The target is an antitoxin epsilon/PezA domain-containing protein from Fusobacterium.

Target sequence: MDSLYEVSQINEVNREGAAQILAKYRRYKENNNLKDGDNLVLDELENELVILYNSAFHPKTIKEAEKNENQLKLLHKIINKLTERK

Starting antibody Fv, numbered sequentially along each chain: VH: EVQLQQSGAELVKPGASVKLSCTASGFEDDFSATHWVKQRPEQGLEWIGRITLLNGDAKYDPKFQGKATITADTSSNAAYLQLSSLTSEDTAVYFCARPNAPVQYWGQGTLVTVSS VL: DIVLTQSPASLAVSLGQRATISCRASESLEFDGKNYLHWYQQKPGQPPKLLIYRASNLASGIPTRFSGSGSRTDFTLTINPVEADDVATYYCQQVYSPPRAFGGGTKLEIK

Predicted complex (target, then binder):
């Protein structure tokens, strides 16, 4: 039962992080006049972020929450790399 | 120019394992995911899972946990699907798919036949 | 897991007429104003082909006689007018929550 509080804290950070990255990605698309379907690679990354955001609403083990955190860091790195390109 | 080439058809016995390949050419990025999809004869599509080539992270439908293992090799620009402990229910065509702007590409499919 | 129910399982449509295919999700596929549902066409002996992305966006190279509509749990693929080249099975797929399940398919034939 101590792990439920700990899992909840990690999940909240993951949900907030996914939301922040999604907002950054959507702002990037808006600034570059990209519509859904214009770049399916970018749209697939958005799908992965939505999946991670929704995963934060399910009860999880600490291991599962840490896996989600690592995946979020990866997607953040990829999104940063893409938004830095000219 | 952009294509996914899948390995050839397999005829295997129950209880064996098989490893299918999906090799990308002409893709401009190295971080997009490769997805695997199963289709049994005259039946619908089932999503097995996906892997990103950047770090080799795989995610699966729980139905395929323990049955399927998805791996990748960045040096050969290939993804692999390994199926273990084969049964007649594993007889199917297996497709790989990968996005590339603005088109989503699919391999031609690999038929796996598990003969009793 | 999210279940997608397609209807009808098959339909026959005259050339030049409208075909309407339904996909219903057991849970909403909407996130932040977008609906995470794709449509695919598959002809016999071929891999699937993406037609519609996120409910209503036409994929590159797909004719405008294909269109998608709907939101949350109820989605529609419309083909108008139907041409001979459209004989295929059509699938919806949700990309909202894993597993990325497909619908059961709808087979379109020319009557």
């Amino acid at each position: 039962m101590d792990s439920l509080y700990e899992v909840s804290q990690i999940n909240e950070v993951n949900r907030e992080g996914a939301a922040q990255i999604l907002a950054k990605y959507r702002r990037y698309k808006e600034n570059n006049n990209l519509k859904d379907g214009d770049n399916l690679v970018l749209d697939e990354l958005e799908n992965e972020l939505v999946i991670l955001y929704n995963s934060a609403f399910h009860p999880k083990t600490i291991k599962e929450a840490e896996k989600n955190e690592n995946q979020l860091k990866l997607l953040h790195k990829i999104i940063n790399k893409l938004t830095e390109r000219k | 120019e952009v294509q996914l080439q899948q390995s050839g058809a397999e005829l295997v016995k129950p209880g064996a394992s098989v490893k299918l390949s999906c090799t990308a050419s002409g893709f401009e990025d190295d971080f997009s995911a490769t997805h695997w999809v199963k289709q049994r004869p005259e039946q619908g599509l089932e999503w097995i899972g996906r892997i990103t080539l950047l770090n080799g992270d795989a995610k699966y439908d729980p139905k395929f946990q323990g049955k399927a293992t998805i791996t990748a090799d960045t040096s050969s620009n290939a993804a692999y699907l390994q199926l273990s402990s084969l049964t007649s229910e594993d007889t199917a065509v297996y497709f790989c798919a990968r996005p590339n702007a603005p088109v989503q590409y699919w391999g031609q499919g690999t038929l796996v036949t598990v003969s009793s | 897991d999210i279940v997608l129910t397609q209807s009808p399982a098959s339909l026959a449509v005259s050339l030049g007429q409208r075909a309407t295919i339904s996909c219903r999700a057991s849970e909403s596929l909407e996130f932040d104003g977008k609906n995470y549902l794709h449509w695919y066409q598959q002809k016999p002996g071929q891999p699937p082909k993406l037609l519609i992305y996120r409910a209503s966006n036409l994929a590159s190279g797909i004719p405008t006689r294909f269109s998608g509509s709907g939101s949350r749990t109820d989605f529609t693929l419309t083909i108008n007018p139907v041409e001979a080249d459209d004989v295929a099975t059509y699938y919806c797929q949700q990309v909202y929550s894993p597993p990325r399940a497909f619908g059961g398919g709808t087979k379109l034939e020319i009557k």

Every structure and binding outcome here comes from computation, not experiment.

## Variant 1

Light Asp32, in CDR-L1, packs against target Arg26 and forms a salt bridge with it. Is D32T expected to enhance or reduce affinity?

Result: Expected to do neither, so the starting design remains the current lead. Threonine hydrogen-bonds to Arg26, suggesting that a neutral polar partner suffices.

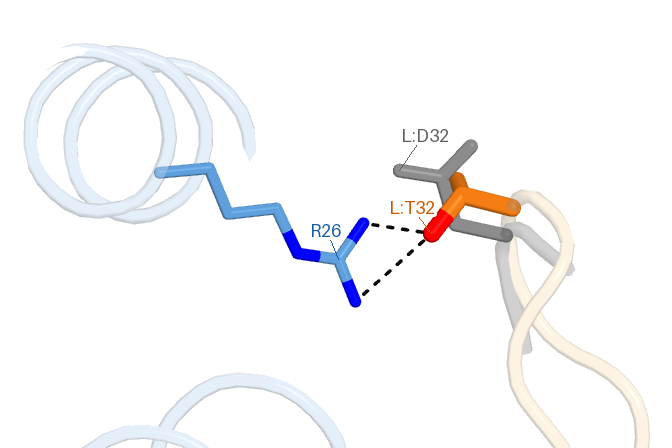
Light D32T beside target Arg26, with the old side chain gray, the new one orange and target residues blue. Dashes in these pictures mark polar contacts in a single prediction; some don't hold up in repeat predictions, and the text doesn't count them.

## Variant 2

Light Arg54, in CDR-L2, salt-bridges target Asp36, Asp43 and Glu46 and hydrogen-bonds to Asn47, despite nearby Lys29. What's the verdict on R54Y?

Result: Unfavorable, with weaker predicted binding, so arginine stays. The variant has no reliable modelled pose. This acidic patch probably needs the positive charge that tyrosine lacks.

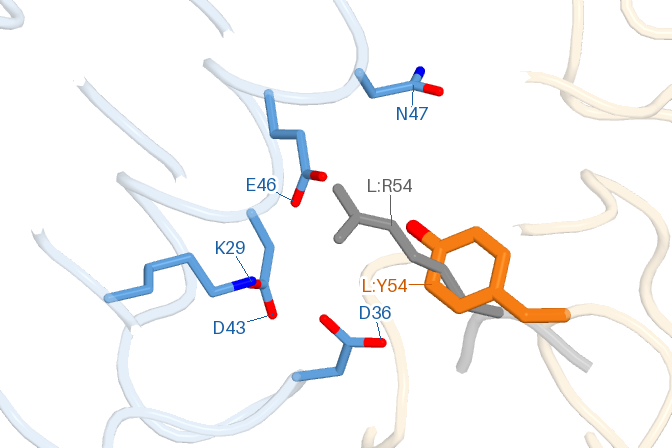
Light R54Y with target Lys29, Asp36, Asp43, Glu46 and Asn47.

## Variant 3

Heavy Leu54, in CDR-H2, rests against target Ile78. True or false: L54I is predicted to strengthen binding.

Result: False; predicted binding is essentially unchanged, and leucine stays. Isoleucine makes no lasting contact, and heavy Asp29 and Phe31 lose target Val41, so these contacts seem dispensable.

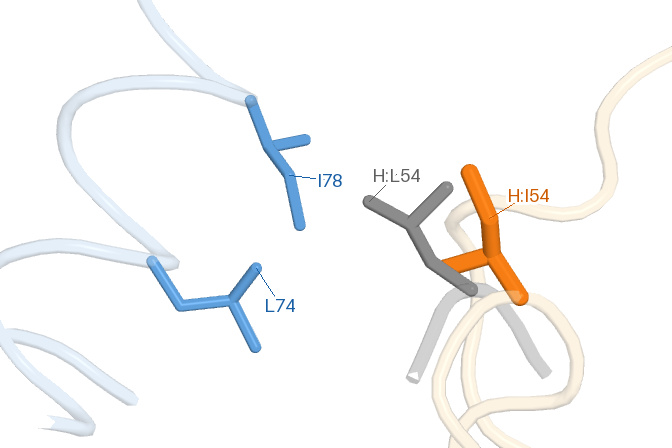
Heavy L54I with target Leu74 and Ile78.

## Variant 4

Heavy Ala58 makes no stable contact, heavy Pro99 packs against target Leu40, Val41 and Glu44, and light Lys34 salt-bridges target Asp36 and Glu46. Would heavy A58T/P99L with light K34N be predicted to bind better or worse than the current lead?

Result: Much worse, and all three are dropped. No dependable pose emerges. Removing a positive charge from the acidic patch is a plausible cause, but the mutations' effects cannot be separated.

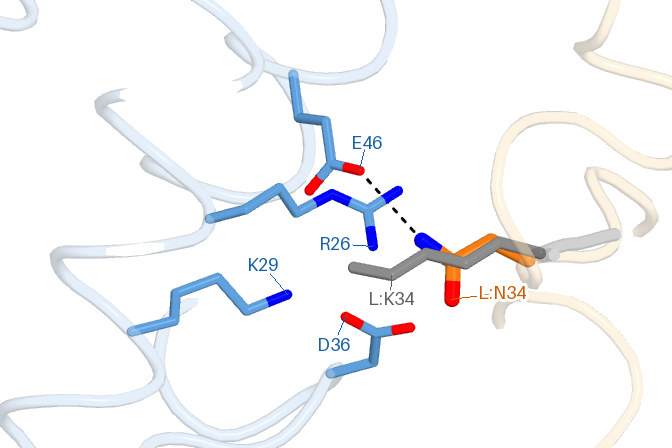
Light K34N with target Arg26, Lys29, Asp36 and Glu46.

## Variant 5

Heavy Ala33 has no regular partner. In CDR-H3, Asn100 grazes target Val41 and Ala101 packs against target Asn39. Would heavy A33T/N100Q/A101G be expected to bind less well than the current lead?

Result: No; better binding is predicted, and this becomes the current lead. Heavy Thr33 packs against target Glu44, Gln100 still grazes Val41, and Gly101 forms a backbone-to-backbone hydrogen bond with target Leu40. Light Arg54 loses its bridge to target Asp43. Glycine may let the loop settle closer, though no single mutation can be credited.

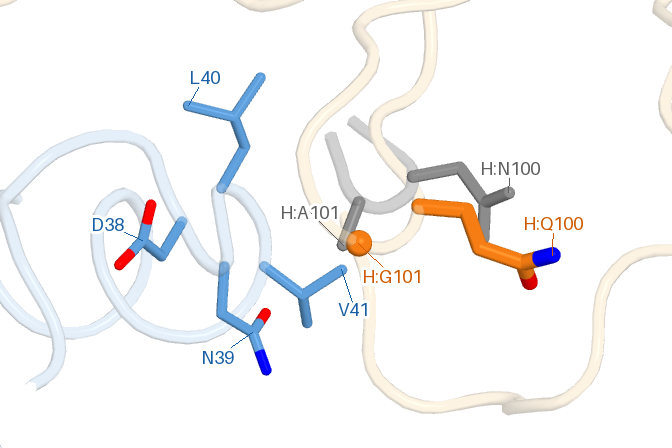
Heavy A101G and N100Q with target Asp38, Asn39, Leu40 and Val41.

## Variant 6

Light Tyr53, a framework residue, lies against target Asp36, Leu40 and Asp43. Is Y53N expected to enhance or reduce affinity?

Result: Expected to enhance it, and the mutation joins the current lead. Asparagine hydrogen-bonds to the backbone of target Gly37. A compact polar group may suit this loop better than a bulky ring.

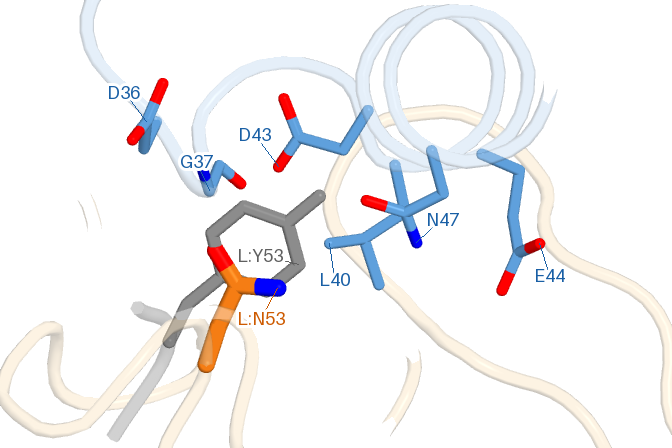
Light Y53N with target Asp36, Gly37, Leu40, Asp43, Glu44 and Asn47.

## Variant 7

Light Tyr96, in CDR-L3, hydrogen-bonds to target Asn54. What's the verdict on Y96L?

Result: Neutral. Predicted binding is about the same, and tyrosine stays. Leucine only brushes target Val50, Ile51 and Asn54, so the lost hydrogen bond apparently contributes little.

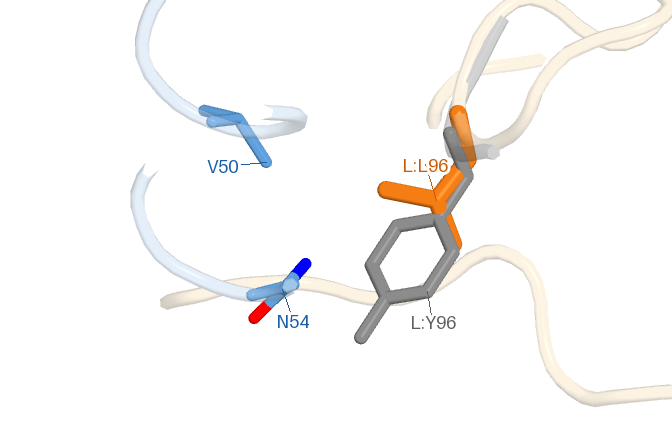
Light Y96L with target Val50 and Asn54.

## Variant 8

Heavy Phe31 packs against target Ile78, Lys81 and Leu82, and heavy Pro99 against Leu40 and Val41. Light Asn53 bonds to the target's Gly37 backbone. True or false: heavy F31W/P99I with light N53G is predicted to strengthen binding.

Result: False; predicted binding gets far weaker, and the set is discarded. Heavy Trp31 packs against target Val41, Leu45 and Ile78, heavy Ile99 adds target Glu44, and light Gly53 loses contact. Heavy Asp29 also loses a salt bridge to target Arg85. Tryptophan's bulk or the missing asparagine bond could be responsible, but neither is tested alone.

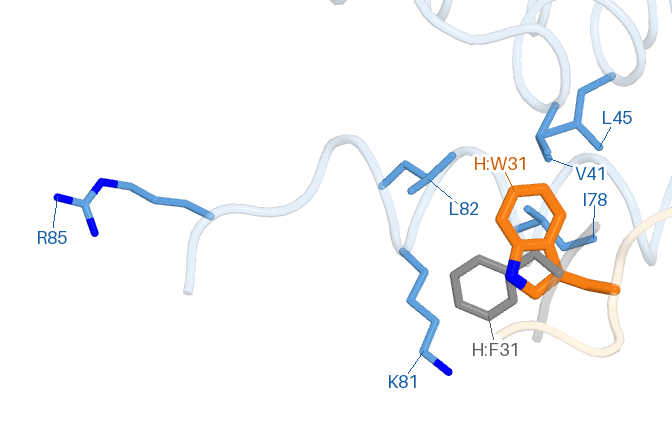
Heavy F31W with target Val41, Leu45, Ile78, Lys81, Leu82 and Arg85.

## Variant 9

Light Pro98, in CDR-L3, sits against target Ile51. Would P98Y be predicted to bind better or worse than the current lead?

Result: Neither; about the same, so proline stays. Tyrosine keeps Ile51 and hydrogen-bonds to target Glu48, while light Val95 loses target Asn47. The gain and loss may cancel.

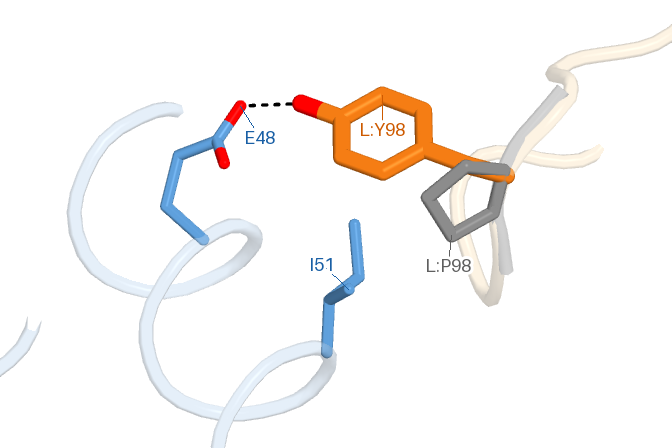
Light P98Y with target Glu48 and Ile51.

## Variant 10

Heavy Pro99, in CDR-H3, touches target Leu40 and Val41. Would the P99V variant be expected to bind less well than the current lead?

Result: No, comparable binding is predicted, and proline is retained. Valine keeps both hydrophobic contacts and reaches target Glu44, perhaps offsetting the lost salt bridges from light Arg100 to Glu44 and heavy Asp29 to target Arg85.

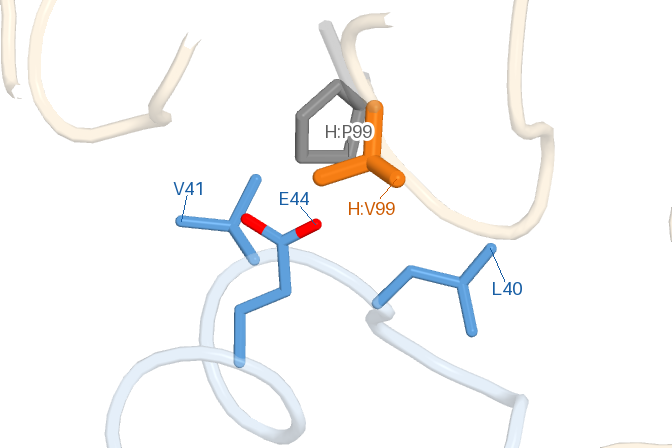
Heavy P99V with target Leu40, Val41 and Glu44.

## Variant 11

Heavy Pro102 skims target Gly37, Asp38 and Leu40, while light Tyr96 hydrogen-bonds to target Asn54. Is heavy P102V with light Y96L expected to enhance or reduce affinity?

Result: Expected to enhance it, and both enter the current lead. Each new residue makes only glancing contact, but hydrogen bonds appear from heavy Thr33 to target Glu44 and from heavy Thr52 and Asn55 to target Gln71. Since Y96L alone is neutral, P102V probably helps, by itself or with that partner, perhaps by shifting how the heavy chain sits.

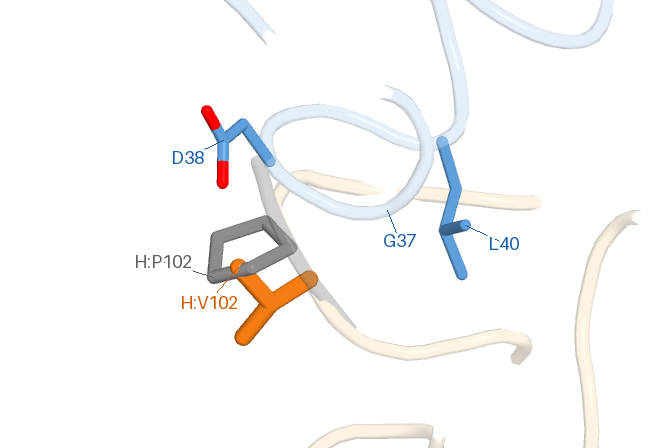
Heavy P102V with target Gly37, Asp38 and Leu40.

## Variant 12

Light Asn57 just reaches target Asp36, and light Pro98 packs against target Ile51. What's the verdict on N57W/P98D?

Result: Neutral. Predicted binding holds steady, and neither is kept. Tryptophan lies against target Lys35 and Asp36, while aspartate has little contact with Ile51. Heavy Thr33 switches its hydrogen bond from target Glu44 to Glu48, and both bonds to target Gln71 disappear, possibly cancelling the added packing.

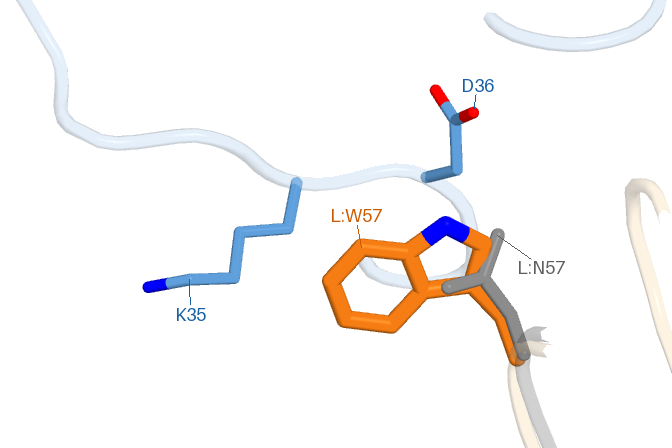
Light N57W with target Lys35 and Asp36.

## Variant 13

Heavy Asp29 touches target Val41, heavy Ala58 hydrogen-bonds through its backbone to target Lys67, and heavy Pro99 contacts target Leu40 and Val41. True or false: D29Y/A58T/P99I is predicted to strengthen binding.

Result: False; predicted binding is essentially unchanged, as is the current lead. Tyrosine makes no persistent contact, threonine preserves the backbone bond, and isoleucine adds target Glu44. Isoleucine thus seems tolerable at heavy 99, although opposing effects could be hidden here.

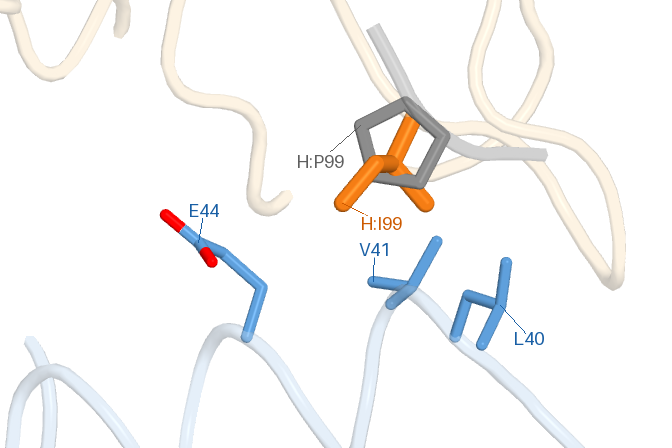
Heavy P99I with target Leu40, Val41 and Glu44.

## Variant 14

Heavy Thr33 and Asn55 hydrogen-bond to target Glu44 and Gln71, respectively. Light Phe31 packs against target Leu22, Val50 and Tyr53. Would heavy T33L/N55T with light F31Y be predicted to bind better or worse than the current lead?

Result: Worse, and none is adopted. Light Tyr31 keeps the same partners. Heavy Leu33 packs against target Glu48 and heavy Thr55 against target Leu74 and Ile78, but both hydrogen bonds vanish, along with those from heavy Thr52 to Gln71 and heavy Ala58 to target Lys67. Trading polar bonds for packing may be the cost, though no mutation is isolated.

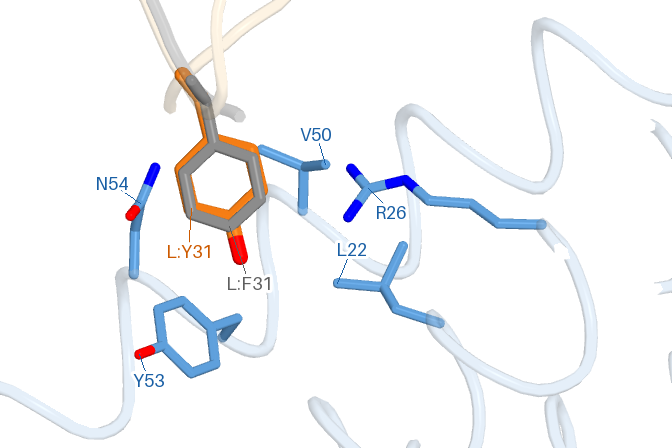
Light F31Y with target Leu22, Arg26, Val50, Tyr53 and Asn54.

## Variant 15

Heavy Ala58, in CDR-H2, bonds through its backbone to target Lys67. Would a variant with A58T alone be expected to bind less well than the current lead?

Result: No; better binding is predicted, making this the current lead. Threonine keeps the same bond, so its contacts do not explain the gain. The result suggests that accompanying mutations masked its benefit in variant 13.

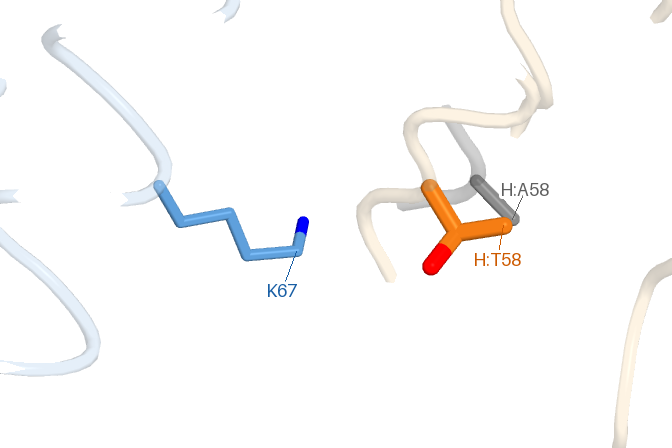
Heavy A58T with target Lys67.

## What the target wants

Variant 15 is the best design, predicted to bind far better than the start, with a confidently modelled interface. It carries heavy A33T/A58T/N100Q/A101G/P102V and light Y53N/Y96L.

Final sequence: VH: EVQLQQSGAELVKPGASVKLSCTASGFEDDFSTTHWVKQRPEQGLEWIGRITLLNGDTKYDPKFQGKATITADTSSNAAYLQLSSLTSEDTAVYFCARPQGVVQYWGQGTLVTVSS VL: DIVLTQSPASLAVSLGQRATISCRASESLEFDGKNYLHWYQQKPGQPPKLLINRASNLASGIPTRFSGSGSRTDFTLTINPVEADDVATYYCQQVLSPPRAFGGGTKLEIK

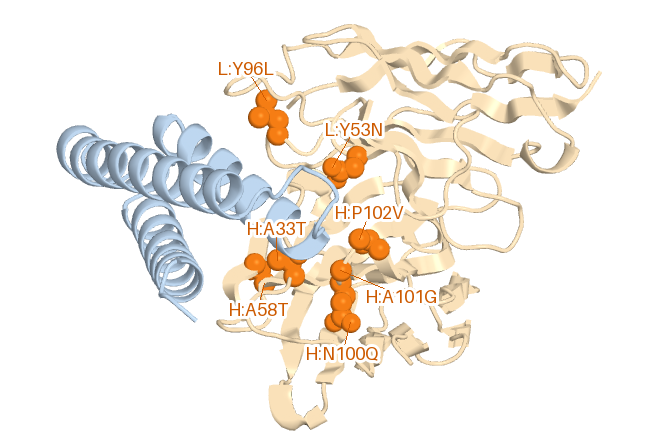
The final complex, with the target pale blue, the binder pale orange and mutated side chains as orange spheres.

The predictions favor positive charge facing the target's acidic helix and loop: light Arg54 and Lys34 at Asp36 and Glu46, light Arg100 at Glu44 and Glu48, and heavy Arg50 at Glu48. Hydrophobic side chains cover the nonpolar patches, with light Phe31 on target Leu22, Val50 and Tyr53, heavy Phe31 on Leu45, Leu75 and Ile78, and proline or valine at heavy 99 on Leu40 and Val41.

They also favor small polar residues at heavy 33, 55 and 58 and light 53, and a CDR-H3 containing Gly101 and Val102. Light 32, 96 and 98 tolerate the single substitutions tried. The clearest change to avoid is replacing light Arg54 with an uncharged ring. On weaker evidence from combined mutations, avoid neutralizing light Lys34, enlarging heavy Phe31, reducing light Asn53 to glycine, or exchanging the heavy chain's hydrogen bonds for packing.